The target is a transmembrane protein from Alphaproteobacteria, or possibly one domain of it. The binding site combines helices and loops from near both ends of its chain.

Target sequence: MAAASSGQTTAQAVHAFWFEEATPEQWFVRDRAFDRAISERFGAAHQAACEARLDDWQATARGALALILLLDQFSRNIYRDDARAFAQDVLALEAAKQALARSFDQHRPDREKAFFYMPFMHSENLTVQEQSVALFKANQPASDNLRYAIEHHEIIAQFGRFPHRNQVLGRPSTPEEIAFLDAGGFNP

The binder is a nanobody, with this starting sequence: QVQLQESGGGLVQAGGSLRLSCAASGTTIKFIALGWYRQAPGKEREFVAAILFFGFTVYADSVKGRFTISRDNAKNTVYLQMNSLKPEDTAVYYCAVLNGGYLDPDDVKYWGQGTQVTVSS

Predicted starting complex, target first:
């Protein structure tokens, strides 16, 4: 368990915020006030996670999930329309792989399971996208989350990357990606 | 280029139902977030309902339980089923392509032409 130094954020506080204080609407609808609240309240913990200073949170299922949330989800809340939203995706995926190797997802509610798997869904690697679909198919076959995973896989299969990230990442878009983005695109 | 064409508006008595349709061209609606907005005379456009990238639906409090947003990817069409209509629902209804998961009308990427719904008492 990560030690909260001088009243710093705990893994339990992160977990409770996401699953008890936040609503599913807040997970999917972009809200500037919600994003600001995350940045103000959890910005220091997010920075610590990015610097690999919270690795001992991985000792428990709840702590591992809290670390994944900081790296995968809170990065996106804190850094809208900014490359830093995606900068921790590799670390989040590694944390998720470690959690799954220890079966930390298997005894958690379905809502929590989904967030153990989301780092796989966010990868631009096609093999990892196939793993994402397999995880949701095996563990949540009747949920909307399987459909989400399939849609992400289709984008990577078509383009090799998520075109909506190109601008903030400084990646020139192909004519096919430009046409896709101009038609509304995929910009979750 | 993206075009949205609403249909299905009209005059209906309070308590009645209408189904609005929004046919999209120049895009495949499967991968985009879509919404319905409305504007009553003298008021700003306000959010009514959205269906987001993941199929997650969200509704304004004033319409929850009465309105249902849905889509048919094969027909490239989004729908708004409006039940238990009230005079307060009288407005021009607009289909919209959303910018990410933002619901604020100022964040909307593309607007439809609008269709009038009038609910008489």
């Amino acid at each position: 368990m990560a030690a909260a130094s001088s009243g710093q954020t705990t893994a339990q506080a992160v977990h409770a915020f996401w699953f008890e204080e936040a609503t599913p609407e807040q997970w999917f609808v972009r809200d500037r006030a919600f994003d600001r609240a995350i940045s103000e309240r959890f910005g220091a913990a997010h920075q610590a996670a990015c610097e690999a200073r919270l690795d001992d949170w991985q000792a428990t299922a709840r702590g591992a999930l809290a670390l994944i949330l900081l790296l995968d989800q809170f990065s996106r809340n804190i850094y809208r329309d900014d490359a830093r939203a995606f900068a921790q995706d590799v670390l989040a995926l590694e944390a998720a792989k470690q959690a799954l190797a220890r079966s930390f997802d298997q005894h958690r509610p379905d809502r929590e399971k989904a967030f153990f798997y989301m780092p796989f869904m966010h990868s631009e690697n096609l093999t990892v996208q196939e793993q994402s679909v397999a995880l949701f198919k095996a563990n949540q076959p009747a949920s909307d989350n399987l459909r989400y995973a399939i849609e992400h896989h289709e984008i990577i299969a078509q383009f090799g990357r998520f075109p909506h990230r190109n601008q903030v990442l400084g990646r020139p878009s192909t004519p096919e990606e430009i046409a896709f983005l101009d038609a509304g695109g995929f910009n979750p | 280029q993206v075009q949205l064409q609403e249909s299905g508006g009209g005059l209906v008595q309070a308590g009645g139902s209408l189904r609005l349709s929004c046919a999209a061209s120049g895009t495949t609606i499967k991968f985009i977030a879509l919404g319905w907005y409305r504007q009553a005379p003298g008021k700003e456009r306000e959010f009514v309902a959205a269906i987001l990238f993941f199929g997650f639906t969200v509704y304004a409090d004033s319409v929850k339980g009465r309105f249902t947003i849905s889509r048919d990817n094969a027909k490239n069409t989004v729908y708004l089923q409006m039940n238990s209509l009230k005079p307060e629902d009288t407005a021009v209804y607009y289909c919209a392509v959303l910018n990410g998961g933002y619901l604020d009308p100022d964040d909307v990427k593309y607007w439809g032409q609008g269709t009038q719904v009038t609910v008489s008492s």

All structures and binding outcomes here come from computation, not measurement. Numbering runs sequentially along each chain, without an antibody scheme. Each variant is built on, and compared with, the best design so far, called the template.

## Variant 1: F54L and V58R

Do F54L and V58R, both in CDR2, make the binder less effective?

Prediction: Yes, far less effective. In the template, F54 lies against target F28, Y148, H152 and P188, while V58 meets target E25 and V29. The variant cannot be placed reliably on the target. Losing the ring among aromatic neighbours is a plausible cause, but the bulky, charged arginine could also be responsible.

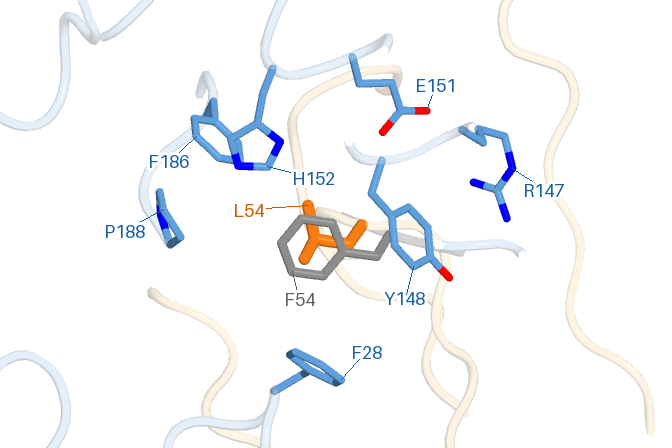
F54L, old side chain gray and new orange, with target residues including F28, Y148 and H152 in blue. Throughout, dashed lines are the polar contacts of just the one model drawn; the description keeps to bonds found in a majority of the models.

## Variant 2: Y102R

What is the effect of Y102R in CDR3 on binding?

Prediction: Negative, and strongly so. The tyrosine rests against target R30 and R32, whereas arginine yields no dependable complex. A third positive charge probably repels that pair.

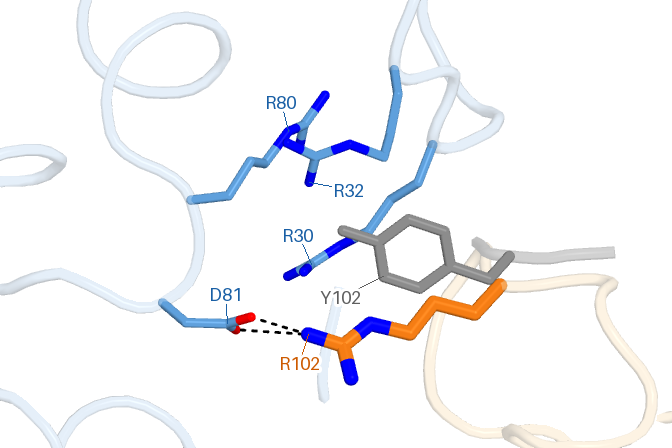
Y102R beside target R30, R32, R80 and D81.

## Variant 3: N99G

Would trading the template for the N99G variant improve our binder?

Prediction: Yes, an improvement. This CDR3 asparagine only grazes target N187, while glycine hydrogen-bonds to it through the backbone. Binder F31 also gains a backbone bond with target F186, so removing the side chain may let the main chains settle closer. N99G joins the template.

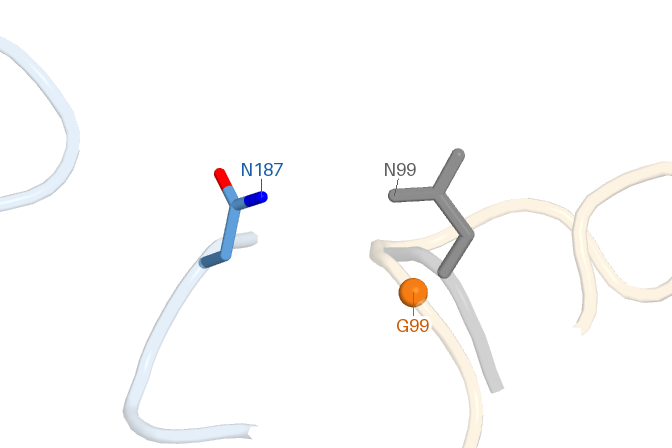
N99G beside target N187.

## Variant 4: G101N

How would you characterise binding after G101N in CDR3?

Prediction: Severely impaired. The glycine forms a backbone-to-backbone hydrogen bond with target R30, but with asparagine no convincing binding arrangement emerges. This particular side chain may fit the loop poorly.

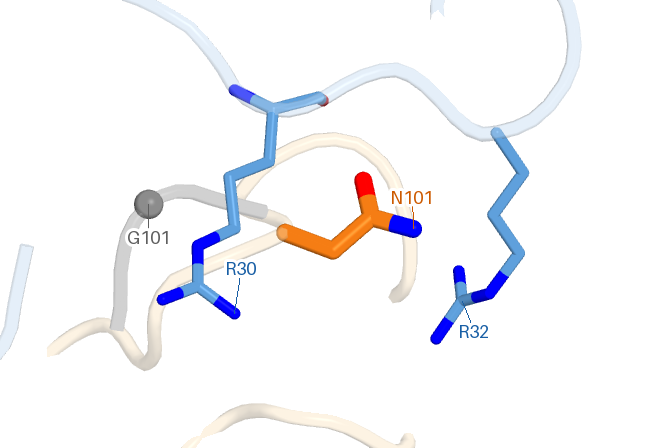
G101N laid onto the template's pose, near target R30 and R32.

## Variant 5: F53L

Is F53L in CDR2 expected to increase affinity?

Prediction: No, a large decrease is expected. The phenylalanine covers target F186, N187 and P188, and the leucine variant finds no reliable placement. Leucine is also hydrophobic, which suggests that the ring's broad, flat shape matters.

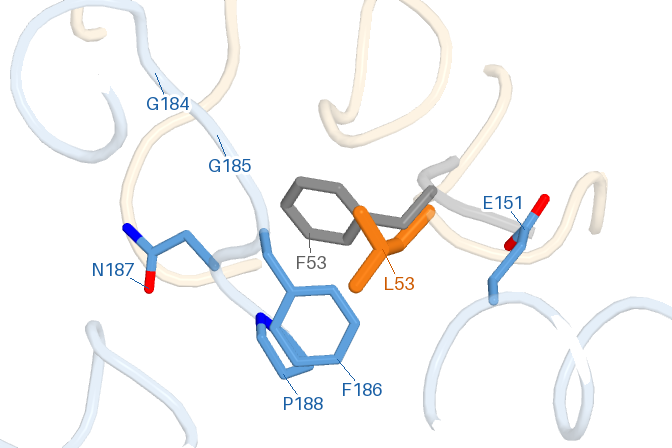
F53L with target E151 and the stretch from G184 to P188.

## Variant 6: Y102H

Does Y102H render the binder less effective?

Prediction: Yes, less effective. Tyrosine contacts target R30 and R32, but histidine keeps only R30. The salt bridge from binder D107 to target R32 also disappears, as does the bond from binder G99 to target N187. The smaller ring seems unable to span both arginines.

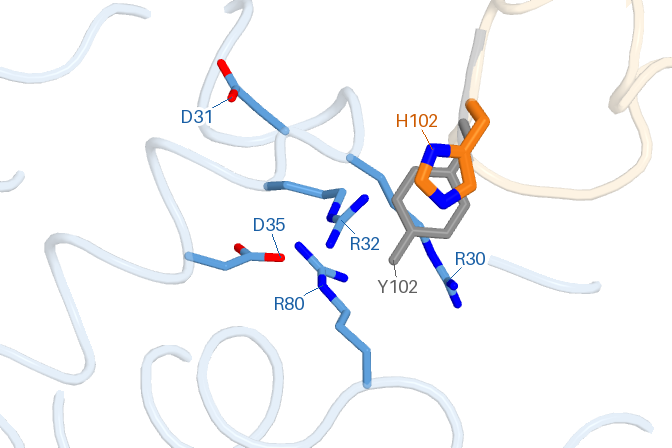
Y102H among target R30, D31, R32, D35 and R80.

## Variant 7: G99N and G101N

What, is the joint effect of G99N and G101N on binding?

Prediction: Negative, by a wide margin. The two CDR3 glycines make backbone bonds to target N187 and R30, respectively, and the variant gives no trustworthy complex. G101N does that alone, so the part played by G99N is unclear.

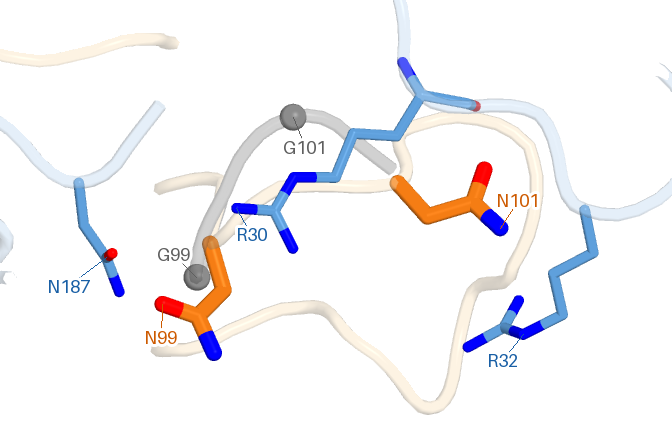
G99N and G101N laid onto the template's pose, near target R30, R32 and N187.

## Variant 8: G100D

Would adopting G100D in CDR3 improve on the template?

Prediction: No, a setback. Glycine just brushes target N187, while aspartate makes a backbone hydrogen bond to target R30. An added bond does not explain a poorer result, though there may be a cost in loop strain.

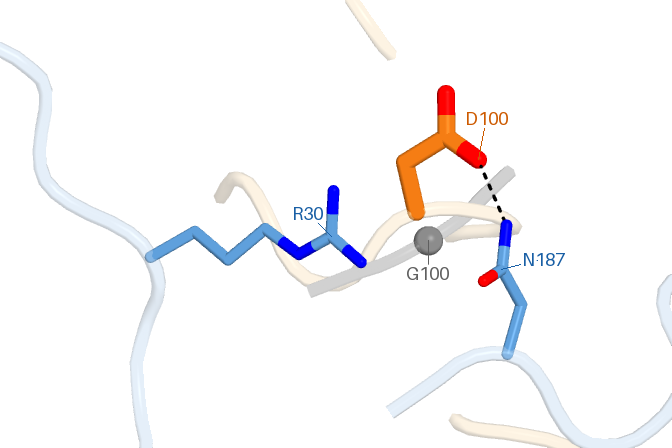
G100D with target R30 and N187.

## Variant 9: L34F

How would you describe the binding outcome of L34F in CDR1?

Prediction: Improved binding. Neither side chain touches the target consistently, so the effect is presumably indirect, perhaps through the support of nearby loops. Binder I32 shifts from target G184 to A183, and binder F53 leaves target N187 for Y148 and E151. L34F is carried forward alongside N99G.

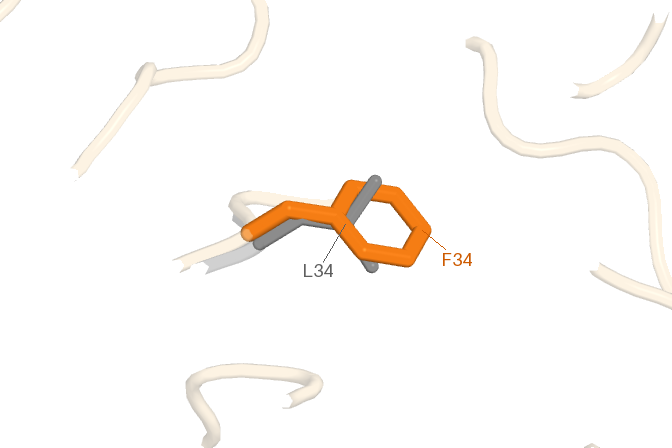
L34F, with no target residue close enough to draw.

## Variant 10: G99N

Should we expect higher affinity from G99N, which restores the starting residue?

Prediction: No, essentially no change. The backbone bond to target N187 fades to a glancing contact, while binder F53 returns to target N187 and P188. That shift may compensate, making glycine less important with F34 present. The template keeps G99.

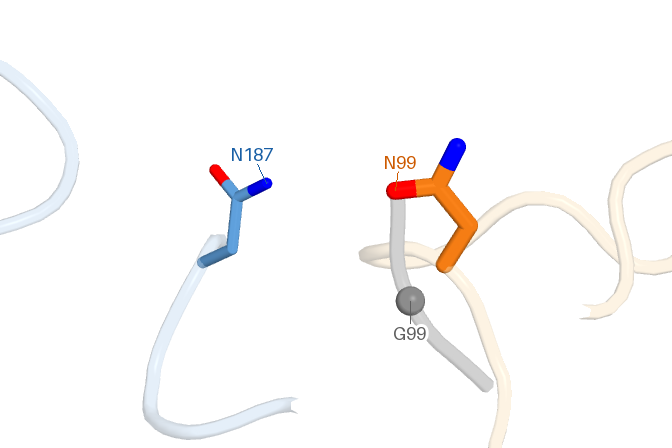
G99N beside target N187.

## Variant 11: V97Y

Does V97Y in CDR3 make the binder less effective?

Prediction: Yes, much less effective. Valine lightly touches target A183 and G184, yet the larger tyrosine holds no steady contact. Binder V2 and T27 both lose target A183 as binder T28 moves in, suggesting that the extra bulk displaces its neighbours.

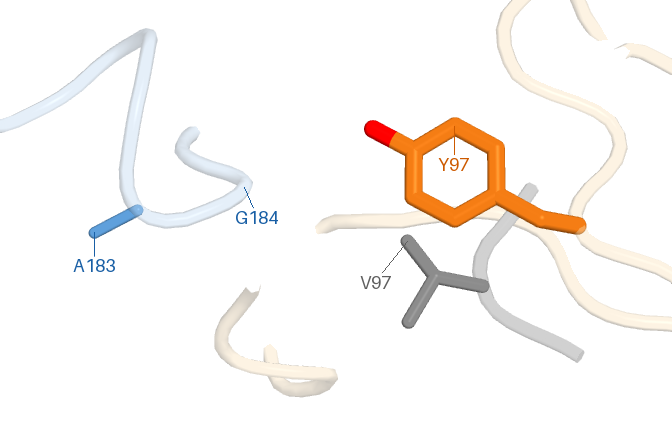
V97Y near target A183 and G184.

## Variant 12: F53L

How does F53L affect binding now that the template carries F34?

Prediction: Negatively, and greatly so. Here the ring lies against target Y148, E151 and F186, and leucine again leaves no credible complex. The ring appears important with either set of neighbours.

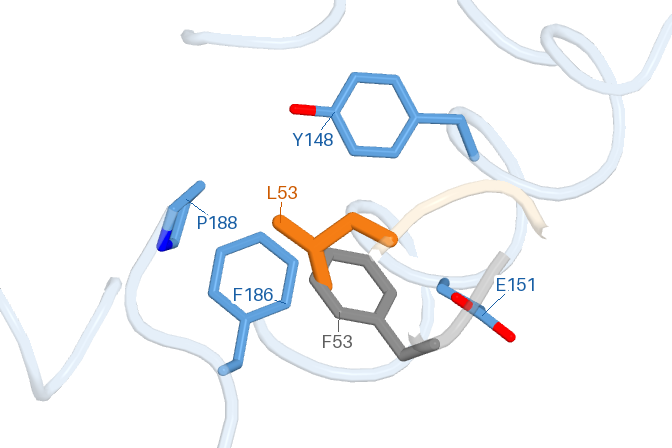
F53L laid onto the template's pose, with target Y148, E151, F186 and P188.

## Variant 13: G101N and L103I

Would a variant with G101N and L103I, both in CDR3, give us a better binder?

Prediction: No, a major setback. Asparagine keeps glycine's backbone bond with target R30 and adds a bond to the backbone of target F28. Isoleucine meets target V29 as leucine does. These local contacts do not account for the decline, although elsewhere binder T27 and I32 lose target A183.

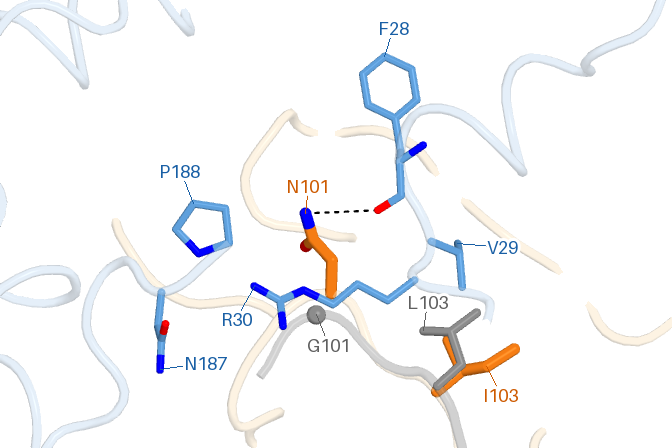
G101N and L103I with target F28, V29, R30, N187 and P188.

## Variant 14: T27Y and G101T

How would you characterise binding with T27Y in CDR1 and G101T in CDR3?

Prediction: Greatly improved. Binder T27 reaches only target A183, whereas tyrosine extends along the helix to A179 and F180 as well. Binder T101 keeps the backbone bond with target R30, adds a second bond to that backbone and presses against target P188. Its hydroxyl and methyl groups may suit it to bridging these two target loops. Either swap could drive the gain, and both enter the template.

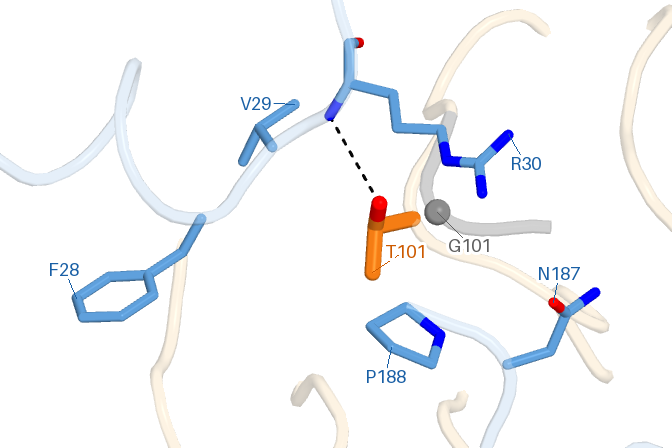
G101T with target F28, V29, R30, N187 and P188.

## Variant 15: Y27D and G100T

Are Y27D and G100T together expected to raise affinity?

Prediction: No, it should stay about the same. Aspartate gives up the tyrosine's contacts with target A179, F180 and A183. Binder position 100 goes from skimming target N187 to leaning on target R30. The swaps may offset each other, or the tyrosine may contribute little. Neither is kept.

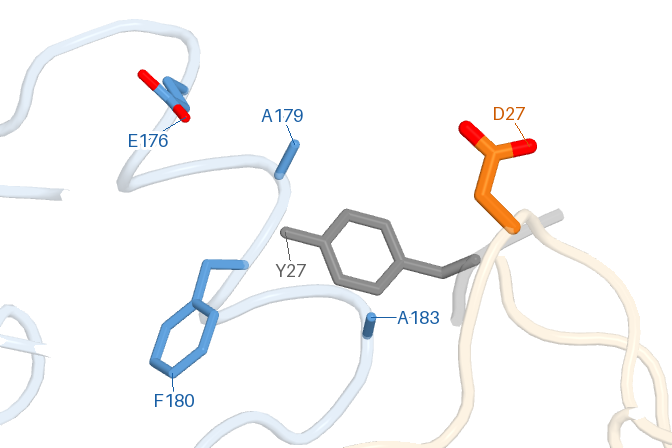
Y27D beside target E176, A179, F180 and A183.

## Variant 16: G100S

Does G100S leave the binder less effective?

Prediction: No, about equally effective. Serine, like glycine, scarcely reaches target N187. A small, neutral side chain seems tolerated without adding anything, and the template stands.

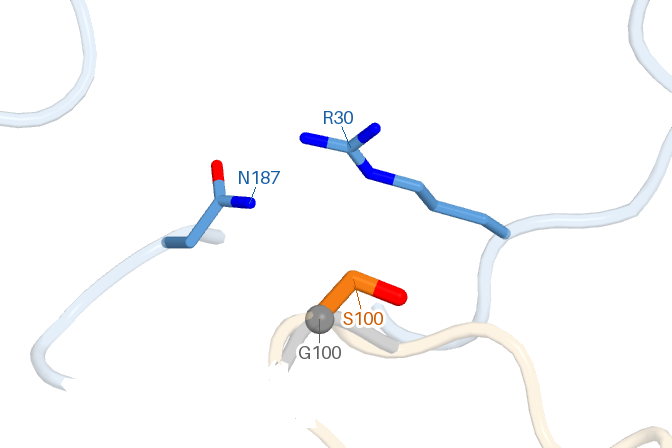
G100S with target R30 and N187.

## What the predictions favor

The best design is variant 14, carrying T27Y, L34F, N99G and G101T. Its interface is confidently modelled, and it is predicted to bind far better than the starting nanobody.

Final sequence: QVQLQESGGGLVQAGGSLRLSCAASGYTIKFIAFGWYRQAPGKEREFVAAILFFGFTVYADSVKGRFTISRDNAKNTVYLQMNSLKPEDTAVYYCAVLGGTYLDPDDVKYWGQGTQVTVSS

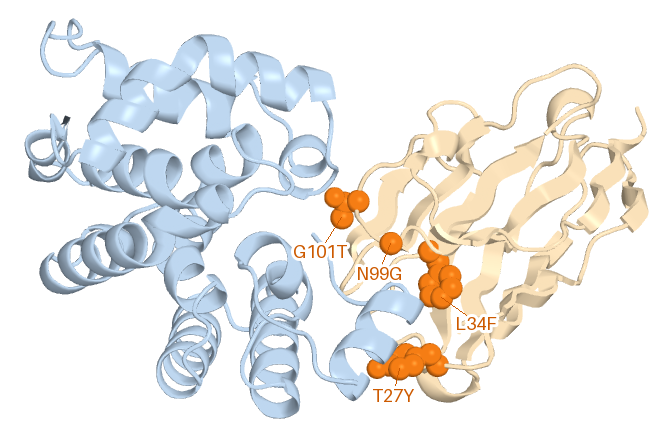
The final complex, target pale blue and binder pale orange, with side chains that differ from the start as orange spheres.

The predictions favor aromatic rings in CDR2, with F53 against the target's C-terminal loop and F54 among target Y148, H152 and F186. In CDR3, they favor Y102 across target R30 and R32, beside the salt bridge from binder D107 to target R32. Binder K30 pairs with target E154 and binder F31 meets target I155 and F180, though no swap tests K30, F31 or D107.

They also favor phenylalanine behind the interface at binder position 34, and tyrosine at 27 together with threonine at 101. Glycine at 99 helps before F34 arrives but matters little afterwards, and position 100 accepts glycine or serine.

In the binder, the models argue against leucine at 53, arginine or histidine at 102, asparagine at 101, aspartate at 100, bulky tyrosine at 97, and the combination of F54L with V58R.